# A nanobody against a Xanthomonadaceae transcriptional regulator

The target was a transcriptional regulator from Xanthomonadaceae, possibly just one domain of the full protein.

Target sequence: MDAIKRAIESVGNASELARRLGVVPMTITQWKRRKQIPAERCLEVEAITGISRHDLRPDVFGPAPAKKPKPAQSEAA

The binder was a 120-residue nanobody (VHH), numbered here sequentially rather than by an antibody scheme.

Starting design: EVQLVESGGGLVQPGGSLRLSCAASGFTSRPHLMAWFRQAPGKEREFVAESSRNRPNEYGASVVGRFTMSRDDSKNTVYLQMNSLRAEDTAVYYCAALQYPGPDRVRMYWGQGTLVTVSS

Computed backbone of the complex, before any changes:
């Protein structure tokens, strides 16, 4: 599942994501078609959805930091 | 209305240093996140740096260790100190601020950009 689909589902639907970002729903449709969110939108989307900028655009932000969201590291501490 | 005005761009030799400034005005409340992006000719905007209130600054992989972001809240200004500059750092540098203009809404505000040229 791509990160934009996850972002849409996290707020319910594309129209709701568009409303929160202040864009028209066609903008979200174009992102879905391209399977890519513009780099300049990633921080806004992360703030709304919790979907990491590294998942949204790994080519812009680099790979995700290792194992930060998994509880396995809490077992070591 | 929110305004972000970048300054400090210019021509610099490889290995040199430059400090960018971004003066912010028109905010009704302090933004929780300020950021720098850059856009080289023919390329998409690239993340450079982020500063937020309660977290260490974050940097793009291509600039970590060379660039430092800082804030002067008394002047509503953020800075980007760029050291060990390379030709690949040539770009228009944009200041950005992330705000919540209302419940459930997020907006990113952008400056006009300042050009940094690193030439051999």
């Amino acid at each position: 599942m791509d990160a934009i689909k996850r972002a849409i589902e996290s707020v319910g639907n594309a129209s709701e994501l568009a409303r929160r970002l202040g864009v028209v729903p066609m903008t979200i449709t174009q992102w879905k078609r391209r399977k890519q969110i513009p780099a300049e939108r990633c921080l806004e989307v992360e703030a709304i959805t919790g979907i990491s900028r590294h998942d949204l655009r790994p080519d812009v932000f680099g790979p995700a930091p290792a194992k930060k969201p998994k509880p396995a590291q809490s077992e070591a501490a | 209305e929110v305004q972000l005005v970048e300054s400090g761009g210019g021509l610099v030799q490889p290995g040199g240093s430059l400090r960018l400034s971004c003066a912010a005005s028109g905010f009704t409340s302090r933004p929780h996140l300020m950021a720098w992006f850059r856009q080289a000719p023919g390329k998409e905007r690239e993340f450079v740096a982020e500063s937020s209130r309660n977290r260490p600054n974050e940097y793009g992989a291509s600039v970590v260790g060379r660039f430092t972001m800082s804030r002067d809240d008394s002047k509503n200004t953020v800075y980007l100190q760029m050291n060990s500059l390379r030709a690949e750092d040539t770009a228009v540098y944009y200041c950005a601020a992330l705000q919540y203009p209302g419940p459930d809404r997020v907006r990113m505000y952008w400056g006009q950009g300042t050009l940094v040229t690193v030439s051999s």

The site was mostly helical. On the target, L43, A47, I48 and F61 offered hydrophobic surface beside the acidic E40 and E44, with R19 and R20 on one flank and R53 and R57 on another. The nanobody's CDR3 reached from L43 to R20, its CDR2 faced R53, and its framework covered A39, E40, L43 and F61. Both chains had an E44, and the binder's formed a salt bridge with target R57.

All structures and binding effects described here were computed, not measured. Each step made a pair of substitutions in the template, the best design up to that point, and was judged against it.

## CDR3 and its neighbours on the helical face

The first step combined E58D and R107L. Binder E58, in CDR2, had formed a salt bridge with target R53, while R107, in CDR3, had hydrogen-bonded to the backbone of target R20. The variant was predicted to bind worse, so the starting design remained the template. D58 kept the salt bridge, but L107 found no lasting partner. Binder V106 also lost its backbone hydrogen bond to R20, and binder L98 came off target L43. Arginine may have helped seat the loop, although the two substitutions could not be separated.

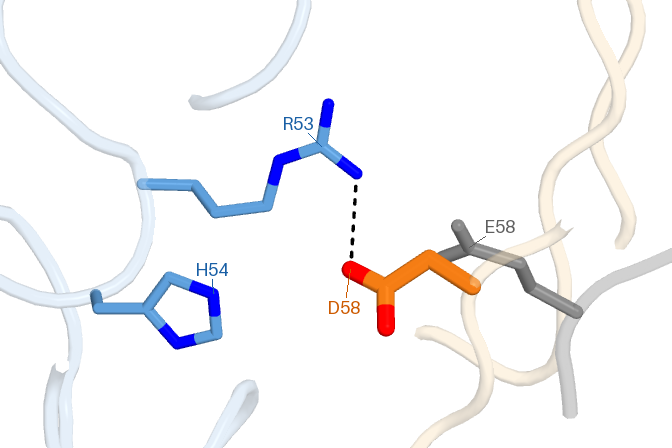
E58D near target R53 and H54, with the old side chain in gray, the new one in orange and target residues in blue. In every panel, a dashed line is a polar contact in that particular model; a bond that most other predictions lack is treated as absent in the text.

Next came L98V and D104N, both in CDR3. L98 had packed against target L43, E44 and A47, and D104 had paired with target R19 while resting on R20. This combination was predicted to be severely damaging, and the complex could not be modelled reliably. Valine has less reach than leucine and asparagine lacks aspartate's charge, so either might have loosened the loop.

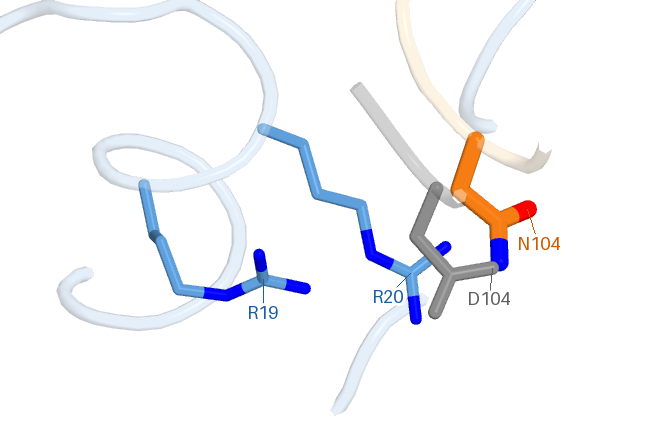
D104N beside target R19 and R20.

A35F and V106L enlarged two hydrophobic side chains. A35, in CDR1, had only grazed target L43. V106 had sat against target E44 and I48, its main chain hydrogen-bonded to that of R20. Binding was predicted to be far worse, with no dependable placement of the nanobody. Crowding at one or both positions was a plausible cause.

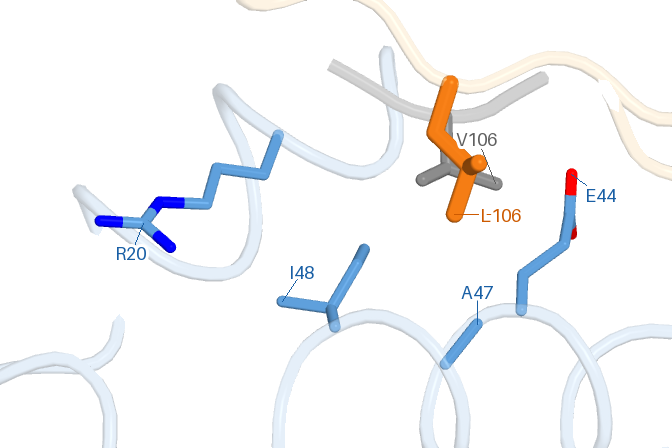
V106L among target R20, E44, A47 and I48.

With L98A and D104T, the run returned to the leucine on target L43, E44 and A47 and the aspartate at R19 and R20. The pair was predicted to be very damaging, and the binding mode became uncertain. Alanine would leave most of the leucine's space empty, and threonine cannot form a salt bridge.

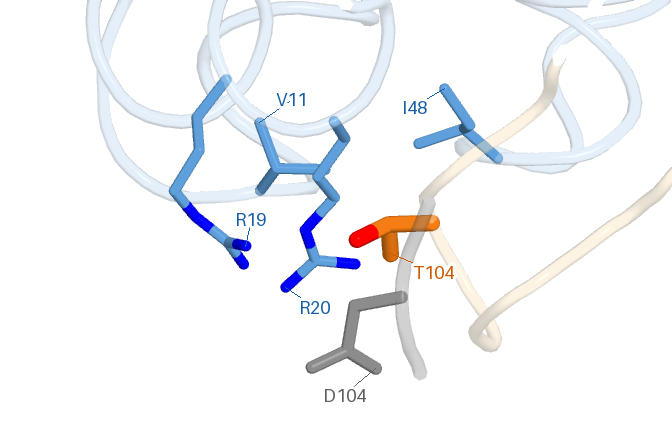
D104T near target R19 and R20, with the variant laid onto the template's pose.

The following step paired D104Y with M108T. D104 had supplied the salt bridge to target R19. M108 had lain across target L43 and E44 and offered E44 a backbone hydrogen bond. The result was predicted to bind worse. Y104 merely brushed the arginines. T108 kept the backbone bond and packing at E44 and added a side-chain hydrogen bond, but neither it nor binder L98 now packed on L43. The extra polar contact apparently did not repay the lost charge pairing and hydrophobic cover.

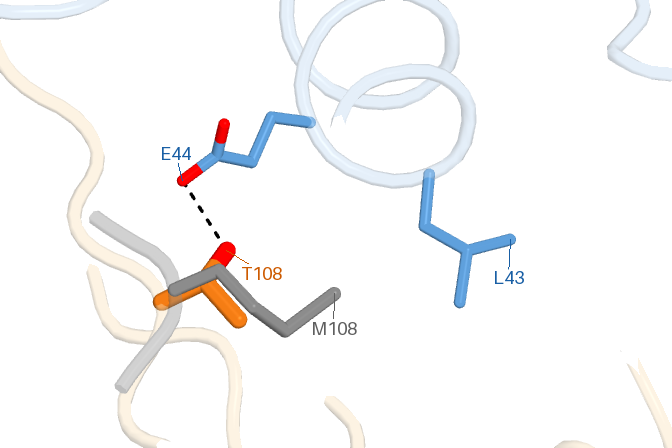
M108T against target L43 and E44.

E50P and L98F replaced a CDR2 glutamate that had paired with target R53 and the leucine lying on target L43, E44 and A47. The variant was predicted to bind much worse, and no trustworthy pose emerged. Proline removes the charge and could distort the β-strand, while a phenyl ring may not have fitted the leucine's space.

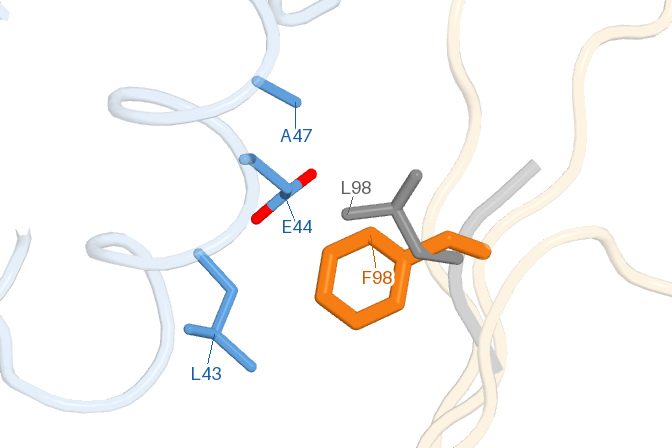
L98F at target L43, E44 and A47, with the variant laid onto the template's pose.

D104W and M108I again changed the partner of target R19 and the methionine spanning target L43 and E44. Together they were predicted to be damaging. The model was too uncertain for contacts to be read. Tryptophan offers no negative charge, however, and β-branched isoleucine may be unable to follow methionine's long, flexible path.

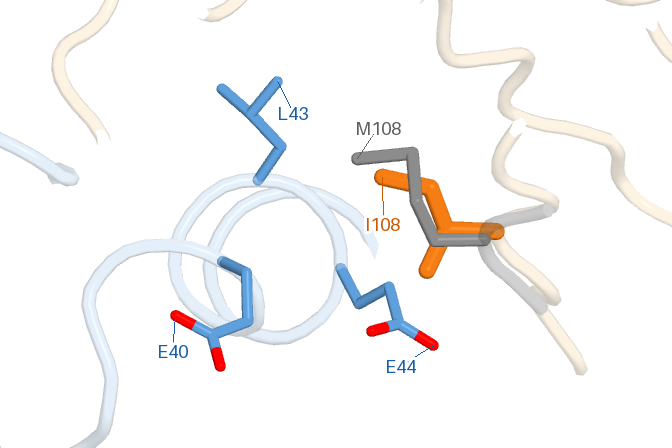
M108I near target E40, L43 and E44.

L33N and L98H put polar residues near target L43. L33, in CDR1, had been at the edge of contact with it, whereas L98 had packed on it and on target E44 and A47. Worse binding was predicted. N33 made no stable contact, H98 packed only on L43, and the binder's framework E44 lost its hydrogen bond to the backbone of target A39. Since valine, alanine, phenylalanine and histidine had all appeared in poorer designs, position 98 seemed to suit leucine's particular shape, though it was never changed alone.

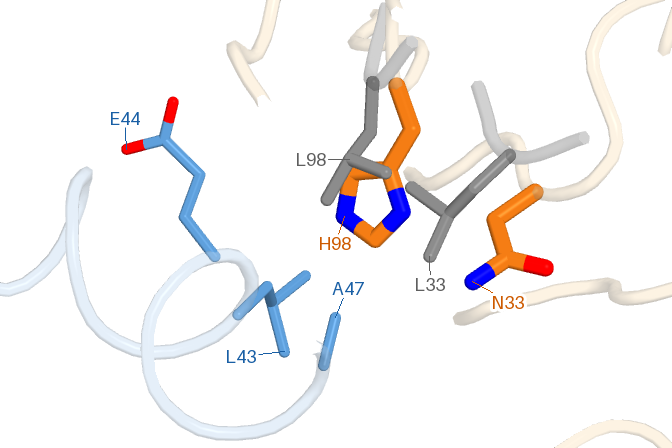
L98H and L33N beside target L43, E44 and A47.

## The edge at target R19 and R20

L33F was then tried with R107S, altering the marginal contact with target L43 and the hydrogen bond to the backbone of target R20. This design was predicted to bind worse than the template. F33 did not engage the target, S107 only skimmed target E44, and binder E44 again lost its bond to target A39. Serine was probably too short to reach the backbone as arginine had.

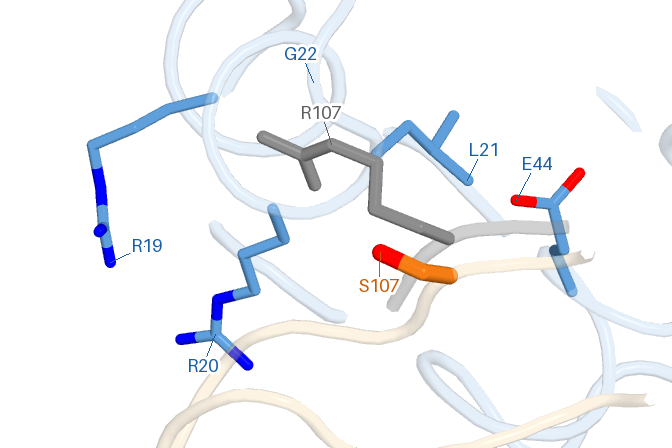
R107S near target R20, L21 and E44.

R107N and M108S changed adjacent CDR3 residues, the first bonded to the backbone of target R20 and the second packed on target L43 and E44. The step was predicted to be damaging and left the pose unresolved. Both replacements were short and polar, and presumably could not bridge the same distances.

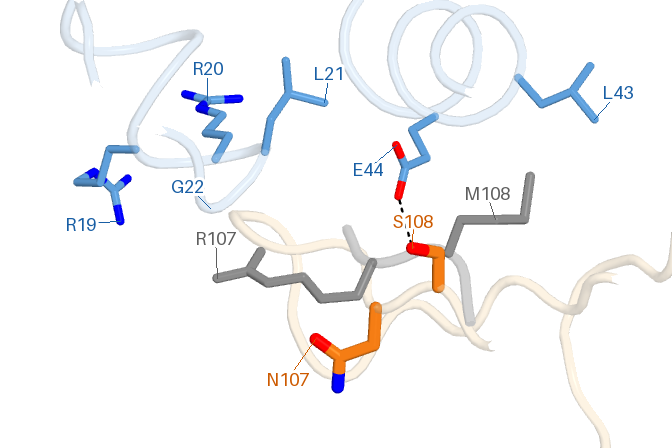
M108S and R107N, with target R20, L21, L43 and E44.

In the next step, A35N altered the alanine that lightly touched target L43, and D104F the aspartate paired with target R19. Here the nanobody was predicted to bind worse. N35 stayed at the fringe of L43, F104 hardly met R19 or R20, and binder L98 lost its packing on L43. Every replacement of D104 had removed the charge and belonged to a poorer design, suggesting that these arginines preferred a carboxylate, although a second substitution was always present.

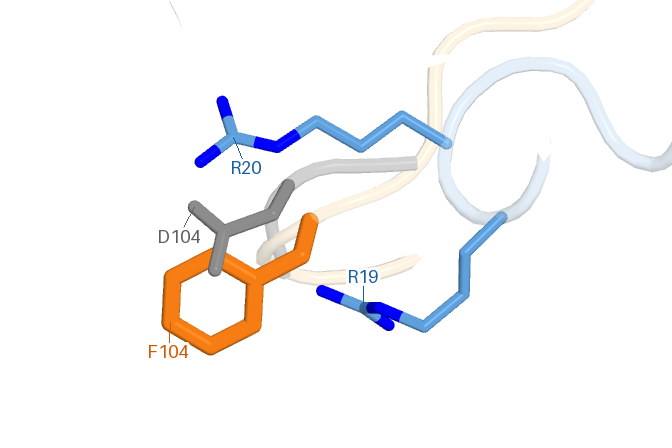
D104F beside target R19 and R20.

## Target R53 and the CDR3 loop

E58I and R105K came together. E58 had formed a salt bridge with target R53, and R105 had sat near the like charge of target R19. The pair was predicted to be tolerated, with binding about the same, and the template was kept. I58 made only glancing contact with R53, while K105 preserved the positive charge near R19. The salt bridge from position 58 therefore looked dispensable, perhaps because binder E50 also paired with R53.

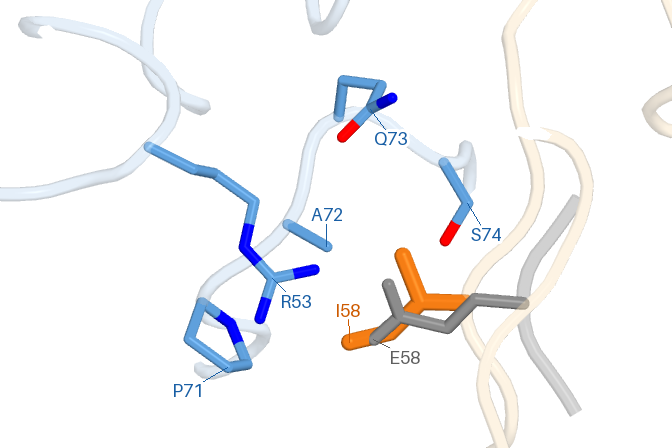
E58I near target R53 and the stretch from P71 to S74.

R105G and V106T removed the positive charge near target R19 and changed the valine that had packed on target E44 and I48 and made a backbone bond to R20. The variant was predicted to bind worse. G105 had no persistent contact, and T106 retained only the packing on I48. Binder D104 no longer packed on R20, and binder E44 lost its bond to target A39. Any relief of repulsion may have been outweighed by glycine's flexibility or by a hydroxyl in a hydrophobic spot.

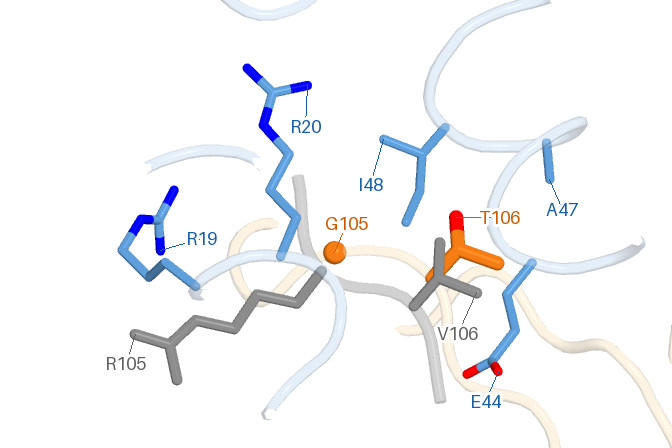
V106T and R105G, with target R19, R20, E44 and I48.

E58K reversed the charge of the glutamate paired with target R53, while P101I replaced a CDR3 proline that had no regular contact with the target. This combination was predicted to bind better and became the template. K58 lay near the like charge of R53, and I101 still did not engage the target. Elsewhere, binder D104 gained a salt bridge to target R20, and binder R55 was no longer close to R53. The contacts at the substituted positions did not explain the gain. Removing the proline may have let CDR3 settle differently, but neither substitution was tested alone.

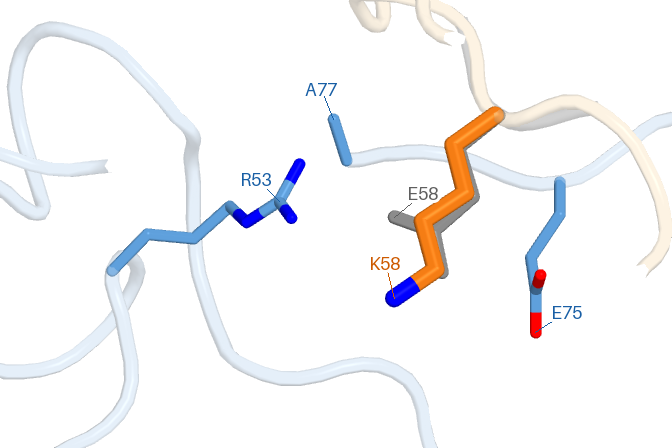
E58K near target R53, E75 and A77, with the old binder laid onto the new pose.

Y100W and V106A were made on that template. There, Y100 had hydrogen-bonded to the backbone of target A47, and V106 had packed on target E44 and I48 alongside its backbone bond to R20. The pair was predicted to be advantageous, and both substitutions were carried forward. W100 traded the hydrogen bond for packing on A47 and I48. A106 gave up E44 but kept I48 and the bond to R20. The indole probably covered the hydrophobic patch well, and the alanine may have made room for it. A small nonpolar residue at 106 also fitted the poorer results with leucine and threonine.

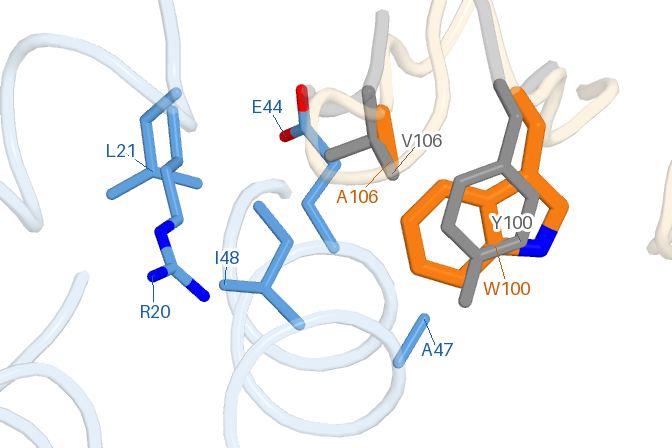
V106A and Y100W, with target R20, E44, A47 and I48.

E50D shortened the acid paired with target R53, and Q99L replaced a CDR3 glutamine that had made no sustained target contact. The design was predicted to bind better, and it took over as the template. D50 kept the salt bridge, which proline could not have made, and L99 stayed out of contact. Binder L33 now packed on target L43, while binder R55 returned to the vicinity of R53. A small shift that improved the cover over L43 might explain the gain, but either substitution could have caused it.

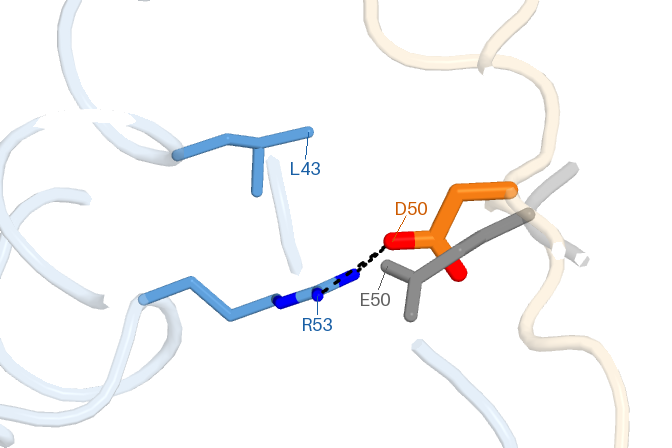
E50D with target L43 and R53.

## The whole interface

That last template was the best design of the run, carrying E50D, E58K, Q99L, Y100W, P101I and V106A. It was predicted to bind far better than the starting nanobody, with a confidently modelled interface.

Final design: EVQLVESGGGLVQPGGSLRLSCAASGFTSRPHLMAWFRQAPGKEREFVADSSRNRPNKYGASVVGRFTMSRDDSKNTVYLQMNSLRAEDTAVYYCAALLWIGPDRARMYWGQGTLVTVSS

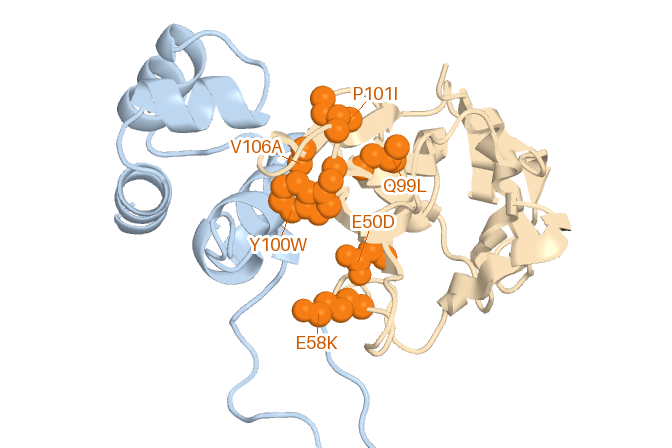
The final complex, with the target in pale blue, the binder in pale orange and side chains that differ from the start as orange spheres.

The predictions favored hydrophobic cover over target L43, supplied by binder L33, F37, F47, L98 and M108, with leucine at 98 and methionine at 108 in every improved design. At target A47 and I48, they favored a large aromatic at binder position 100 together with a small residue at 106, whose backbone bonded to target R20. Around this core, the best design kept an acid at 104 for target R19 and R20, an acid at 50 for R53, and a long hydrogen-bond donor at 107 for the backbone of R20 and L21. The framework contributed binder E44 at target A39 and R57, F47 at F61 and W110 at E40. Position 58 did not need to be acidic.

With the caution that substitutions always came in pairs, the predictions argued against reshaping L98, neutralizing D104, shortening R107 or M108, putting proline at 50 or glycine at 105, and adding bulk at 35 or bulk or polarity at 106.